# Mutating a minibinder against a Leuconostoc transcriptional regulatory protein

The target is a transcriptional regulatory protein from Leuconostoc: MSYSVLIVEDDPMVADIISQFLNRLSDVLFEPIIVVGCIEDAQVKMNMVIIDLLLVDVYLPDGKGTDFLTEQRKKHNSVATIMITAADDRETVRQAMINGVVDYLIKPFQMERFNQAIQKFLMLEDMALGKEKLSQQDINEYFQGESRLEHLDMRLPKGISDATLKLIITTIYTLSDAFSNRMLSQSVALSRVTTKKYLDYLVENDLLQVKITYLEVGRPLTQYTVNNLKSDKLHHLMQ

The starting binder is: GSYNFEDLTPEEVKKKLQKYKDFYKKKGDKELIKKWLKYLMKYGFDDDPNDERYQLAKEVLEELEKQ

Predicted structure:
Amino acid sequence: MSYSVLIVEDDPMVADIISQFLNRLSDVLFEPIIVVGCIEDAQVKMNMVIIDLLLVDVYLPDGKGTDFLTEQRKKHNSVATIMITAADDRETVRQAMINGVVDYLIKPFQMERFNQAIQKFLMLEDMALGKEKLSQQDINEYFQGESRLEHLDMRLPKGISDATLKLIITTIYTLSDAFSNRMLSQSVALSRVTTKKYLDYLVENDLLQVKITYLEVGRPLTQYTVNNLKSDKLHHLMQ
Amino acid sequence: GSYNFEDLTPEEVKKKLQKYKDFYKKKGDKELIKKWLKYLMKYGFDDDPNDERYQLAKEVLEELEKQ
């Protein structure tokens, strides 16, 4: 599937770099890529060609790109739009958000940030091809942006069930910062043998950290803490 | 015009660089053009110092840094 793009940008270097970034994306084809330098020319092109993605600057020689977008929405034109601009003031960003932009990029930006914006556009396009009715989970995935499940290979080992894993992770977030297997077992109402298996899995995957405290008498105290560098992965697994 | 910088000849790159300089002379934001030139060298010419086109962009960047 190829997508037509209209770039509304009066700076020829910025337009060329955006075009280069679009062409470096390997799994999607953008054709044609049309560049115009002002709002008047953008309006002409939108009346002549079906545009799938609009990339527009706020500050243009003949007006503001945000005002242009507002007028498009009044005409019921819902074209997917990403703002690419130096404008960073709260009111301009708010106006763009109210008009339903896919994303808002502040110049200069890196390829990785641009790719994130394009992925949001592709997710919106994929939704248009999907089921007529959506579950709440489907809707949550679209509004949260990129699905972390697509980037996480969660081939669970034998004896680890997805449902129990989610329950255990959810329960861990109700406990104190440092917790024992006993505390988890009691809170989730599962055997210590069962909870130990899941804790070992989470430690092996760097989602929990282990601290062992050696006491003067008795068995060592083993406690677990959430690995804060991996907290996004844990939140994703709960969903 | 080409949509890919890697398909451009050194002469075509030289023309584009002059067009960028002419635009920025009018607008006056030297720090922005410097940042974008670095992005062109990295993403357009793969940060390859043996590429003549990379060297042309680097010359413009150095010229702007002296000002």

All structures and effects described here are computed predictions, and none has been confirmed by experiment.

## Gly44Thr

What does Gly44Thr do in the binder's second helix? Predicted affinity decreases, so the starting design remains the reference. Gly44 only grazes target Gln20, and the mutant cannot be placed reliably on the target. A branched side chain may fit poorly here.

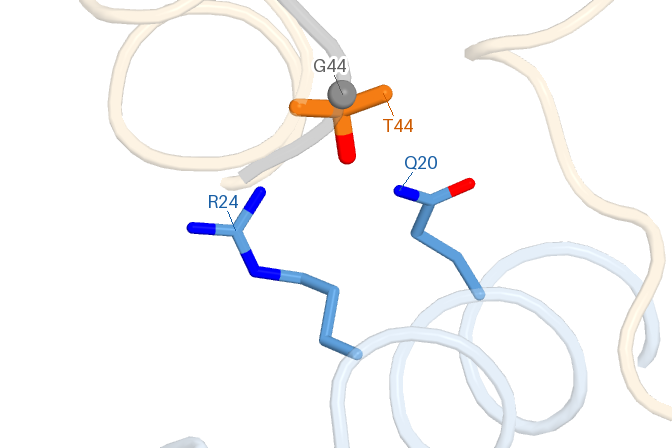
Gly44Thr near target Gln20 and Arg24, with the old residue gray, the new one orange and the target blue. Throughout, dashed lines are the polar contacts of just the one model drawn; the text goes by what most predictions agree on, which may be fewer bonds.

## Trp36Lys

How does Trp36Lys fare in the same helix? It is computed to be unfavorable and is dropped. Trp36 lies against target Met13, Val14, Ile17, Lys107, Pro108 and Phe109. The mutant's binding position is uncertain, but a thin, charged lysine probably covers this largely nonpolar patch poorly.

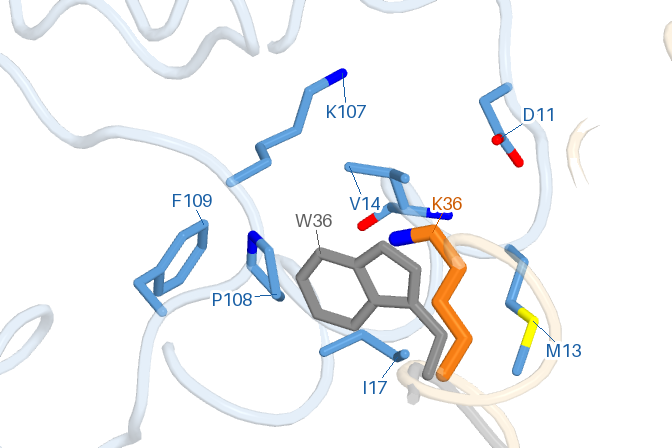
Trp36Lys with target Met13, Val14, Ile17, Lys107, Pro108 and Phe109.

## Leu32Glu

What follows when Leu32Glu puts an acid on the second helix? The modelled interaction gets stronger, and this mutant becomes the reference. Leu32 has no lasting target contact, while Glu32 sits near the like charge of target Asp11, which does not explain the gain. Elsewhere, binder Tyr39 gains a hydrogen bond to the backbone of target Phe109, and binder Asn4 stops packing against target Asn23.

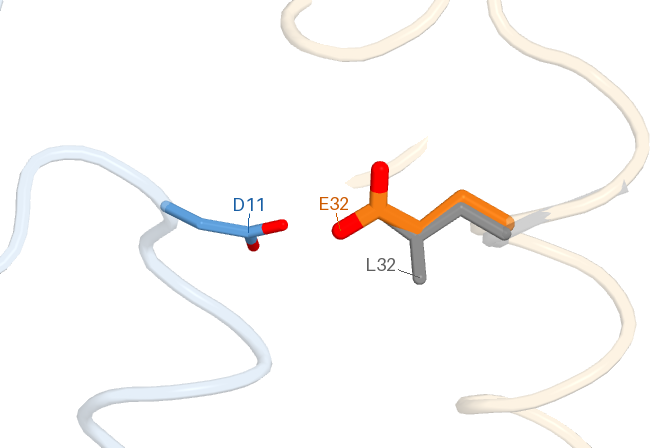
Leu32Glu beside target Asp11.

## Tyr3Thr and Tyr43Phe

What is the joint effect of Tyr3Thr and Tyr43Phe? The pair is predicted to be neutral and is not kept. In the binder's opening loop, Thr3 preserves tyrosine's contacts with target Asp16 and Asn23. On the second helix, Phe43 loses a hydrogen bond to target Gln110 but still meets Phe21 and Met111 and adds packing against Gln20 and Arg24, which may compensate.

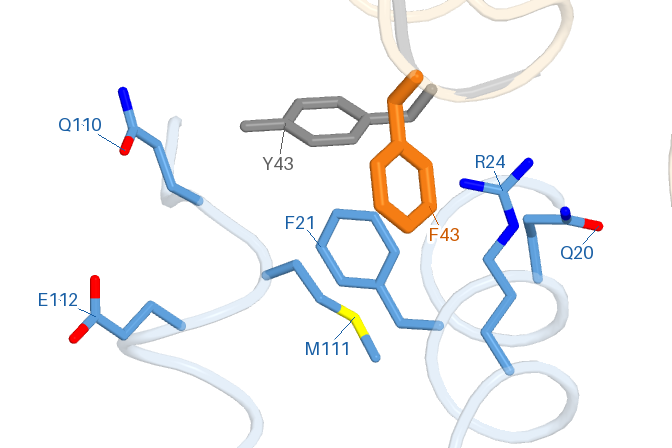
Tyr43Phe with target Gln20, Phe21, Arg24, Gln110 and Met111.

## Tyr39Ile

How does the second helix respond to Tyr39Ile? Predicted affinity increases greatly, making this the new reference. Tyr39 rests on target Pro108 and Phe109 and hydrogen bonds to Gln110 and the Phe109 backbone, whereas Ile39 meets target Phe21. Binder Lys35 now reaches target Pro108, and binder Tyr43 hydrogen bonds to target Glu112. The smaller nonpolar side chain may let the helix settle better.

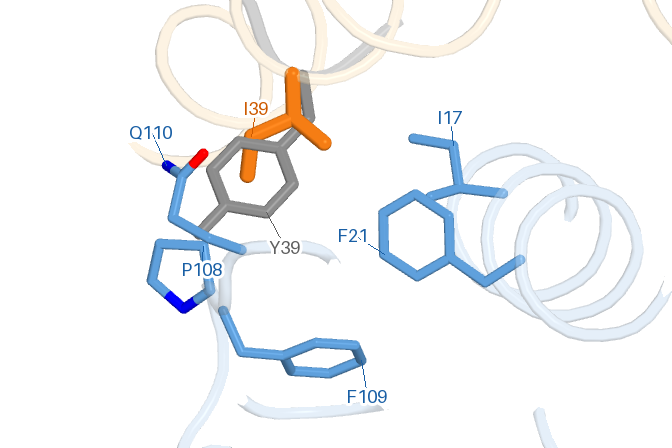
Tyr39Ile with target Ile17, Phe21, Pro108, Phe109 and Gln110.

## Tyr20Val and Asp46Asn

What happens when Tyr20Val accompanies Asp46Asn? The pair is predicted to be strongly deleterious, and the reference stands. Tyr20, on the binder's first helix, covers target Pro12 and Met13 and hydrogen bonds to Asp16. Binder loop residue Asp46 forms a salt bridge with target Arg24. The mutant has no dependable placement, and losing the ring, its hydroxyl or the charge could each contribute.

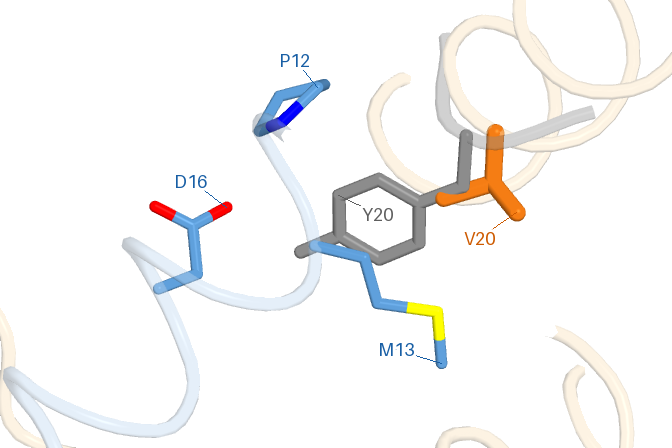
Tyr20Val with target Pro12, Met13 and Asp16.

## Trp36Ile

What does Trp36Ile do to the interface? The modelled interaction gets much weaker, so Trp36 stays. The new contacts cannot be established. Since both lysine and isoleucine fall short, the patch around target Met13 and Phe109 seems to need a broad ring as well as nonpolar character.

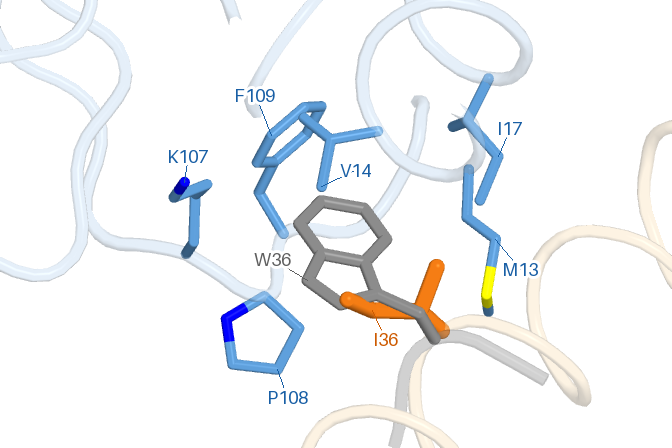
Trp36Ile with target Met13, Val14, Ile17, Lys107, Pro108 and Phe109.

## Val13Thr

Does Val13Thr in the first helix matter? Predicted affinity is essentially unchanged, and the reference keeps valine. Neither residue steadily touches the target, and their similar shapes probably make the exchange easy to accommodate.

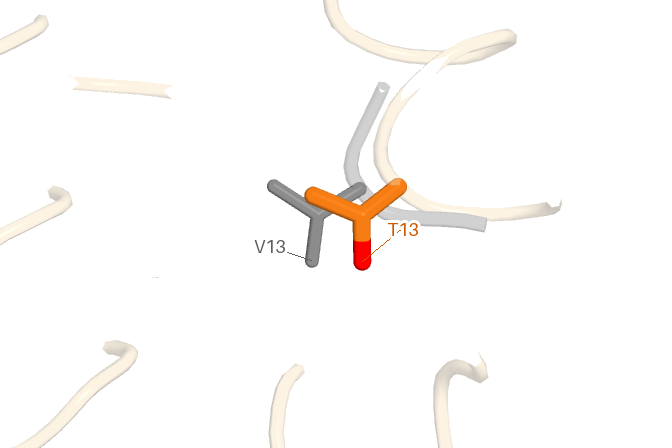
Val13Thr, with no target residue close enough to show.

## Tyr3Val and Ile33Phe

How do Tyr3Val and Ile33Phe fare together? They are computed to be favorable, and both enter the reference. Val3 trades tyrosine's packing against target Ser19 for Asp16, keeps the backbone hydrogen bond to Asn23 and adds one to the Gln20 backbone. On the second helix, Phe33 rests against target Met13, which isoleucine only brushes.

Binder Ser2 also gains contact with the target's own Ile33, and binder Lys27 gains a salt bridge to target Asp11. Neither mutation can be credited alone.

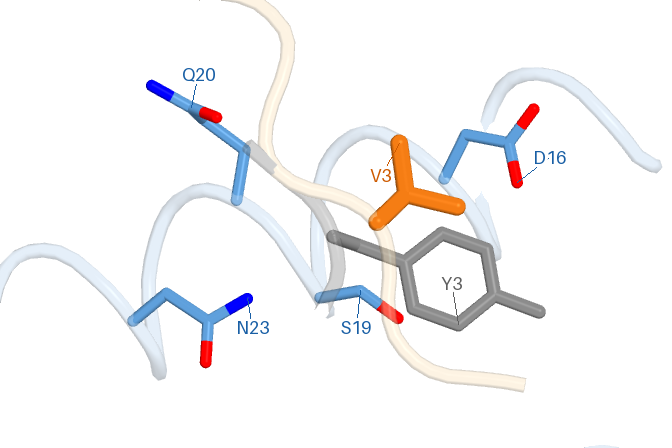
Tyr3Val with target Asp16, Ser19, Gln20 and Asn23.

## Val3Arg

What does Val3Arg do in the opening loop? It is predicted to be neutral, and Val3 stays. Arg3 keeps none of valine's steady contacts, but binder Asn4 picks up packing against target Gln20 and a hydrogen bond to Asn23. The loop appears able to rearrange and compensate.

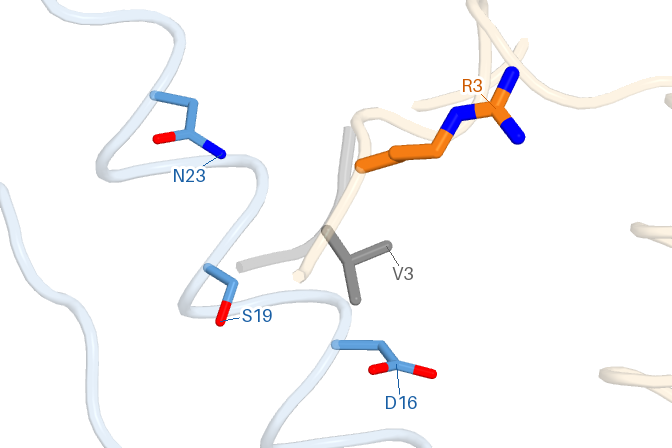
Val3Arg with target Asp16, Ser19 and Asn23.

## Phe23Asn

What comes of Phe23Asn in the first helix? Predicted affinity decreases sharply, and the mutation is dropped. Phe23 lies across target Asp10, Asp11 and Pro12. How the mutant would sit is unclear, but a small amide probably cannot replace the ring's packing surface, even beside acidic residues.

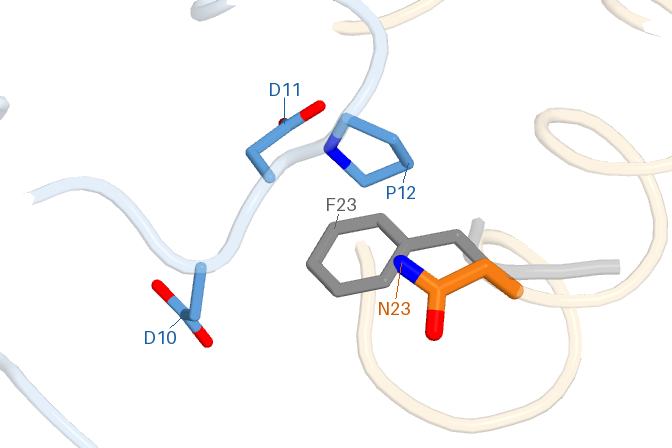
Phe23Asn with target Asp10, Asp11 and Pro12.

## Lys27Arg and Ile39Gln

What results from combining Lys27Arg with Ile39Gln? The pair is computed to be highly unfavorable and is set aside. On the first helix, Arg27 loses lysine's salt bridge to target Asp11 despite retaining the charge. Gln39, like Ile39 in this reference, only skims target Ile17, Phe21 and Phe109. A polar amide may suit those neighbors poorly, though either mutation could be responsible.

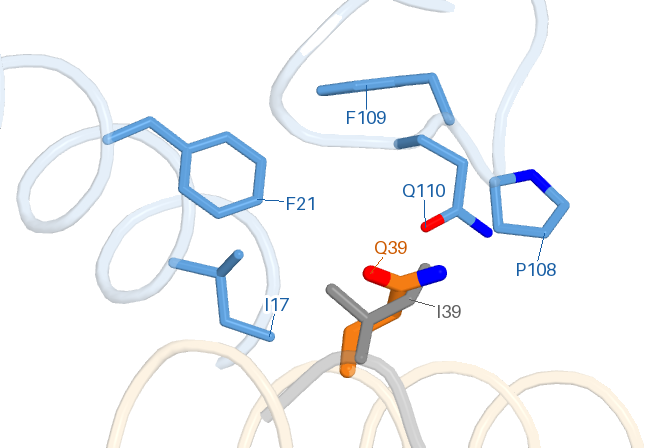
Ile39Gln with target Ile17, Phe21, Pro108, Phe109 and Gln110.

## Val3Ser and Tyr43Phe

How does Val3Ser with Tyr43Phe compare? The modelled interaction gets weaker, leaving the reference unchanged. Ser3 loses valine's packing and backbone hydrogen bonds, merely brushing target Asn23. Phe43 keeps target Phe21 and Met111 but loses Gln110 and Glu112. The hydroxyl may matter more now that it also reaches Glu112, although the loop mutation confounds that reading.

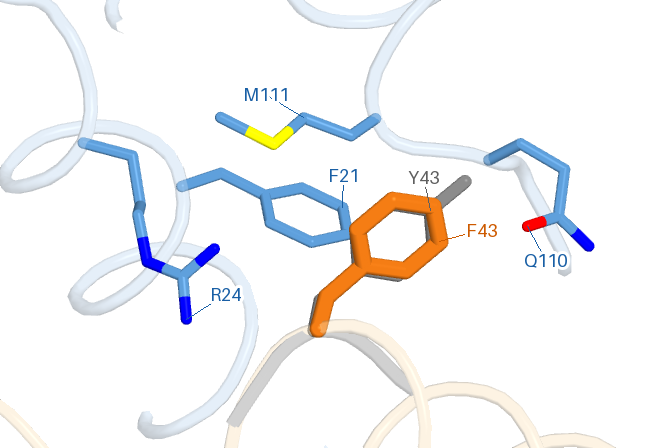
Tyr43Phe with target Phe21, Arg24, Gln110 and Met111.

## Phe23Tyr and Lys42Thr

What do Phe23Tyr and Lys42Thr do together? Predicted affinity holds about level, and neither is kept. Tyr23 preserves the ring's packing and adds a hydrogen bond to target Asp10. On the second helix, Thr42 gives up only a glancing contact with target Gln110. Position 23 seems to accept either ring.

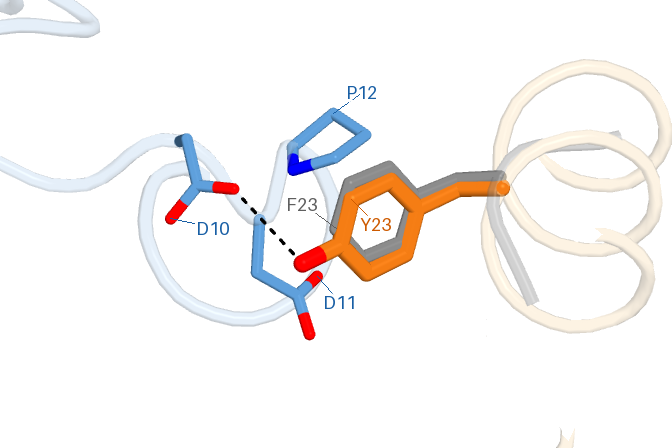
Phe23Tyr with target Asp10, Asp11 and Pro12.

## Phe5Ser and Tyr43Phe

What is the effect of Phe5Ser alongside Tyr43Phe? The pair is predicted to be markedly deleterious and is not adopted. In the opening loop, Phe5 spans target Asp16, Ile17 and Gln20, while Ser5 reaches only Gln20. Phe43 again lacks the hydrogen bonds to target Gln110 and Glu112. Losing the Phe5 ring plausibly adds to the cost, but no mutant isolates it.

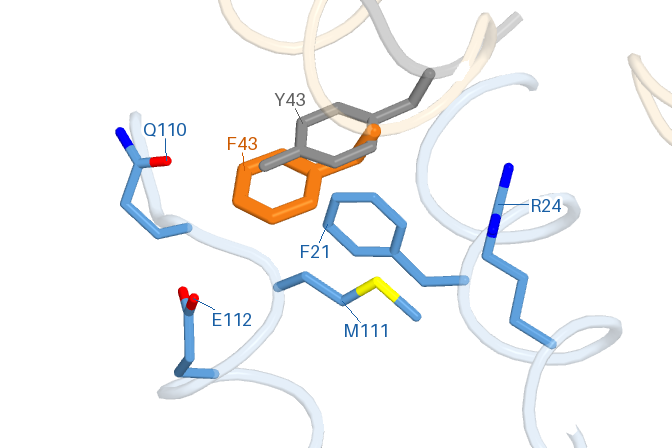
Tyr43Phe with target Phe21, Arg24, Gln110, Met111 and Glu112.

## What the predictions favor

The best design carries Tyr3Val, Leu32Glu, Ile33Phe and Tyr39Ile, and its predicted affinity is far above that of the start: GSVNFEDLTPEEVKKKLQKYKDFYKKKGDKEEFKKWLKILMKYGFDDDPNDERYQLAKEVLEELEKQ

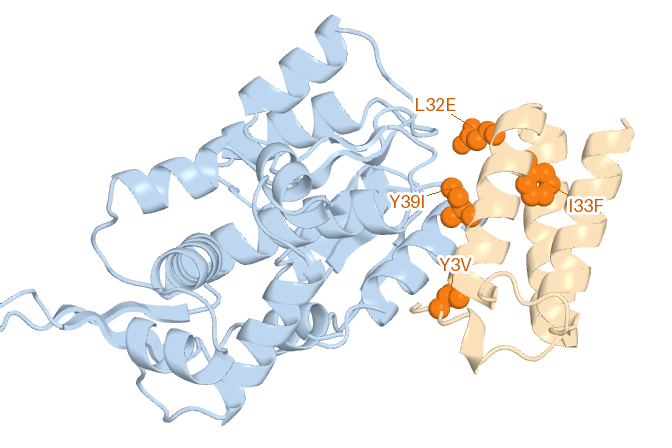
The final complex, with the target pale blue, the binder pale orange and the mutated side chains as orange spheres.

The predictions favor a binder that surrounds target Met13 with nonpolar side chains: Trp36, which extends to target Phe109, supported by binder Phe33, Leu37 and Leu40. They favor an aromatic ring at binder position 23 over target Pro12, and compact, nonpolar isoleucine at 39. Glu32 is also favored, for reasons the contacts leave unclear.

Paired mutations suggest, less directly, keeping the binder's Phe5, Tyr20 and Tyr43, along with Lys27 and Asp46 opposite target Asp11 and Arg24, respectively. Binder positions 3, 13 and 42 appear more tolerant. The predictions argue against threonine at 44, probably against a polar amide at 39, and most clearly against replacing the rings at 23 and 36 with smaller side chains.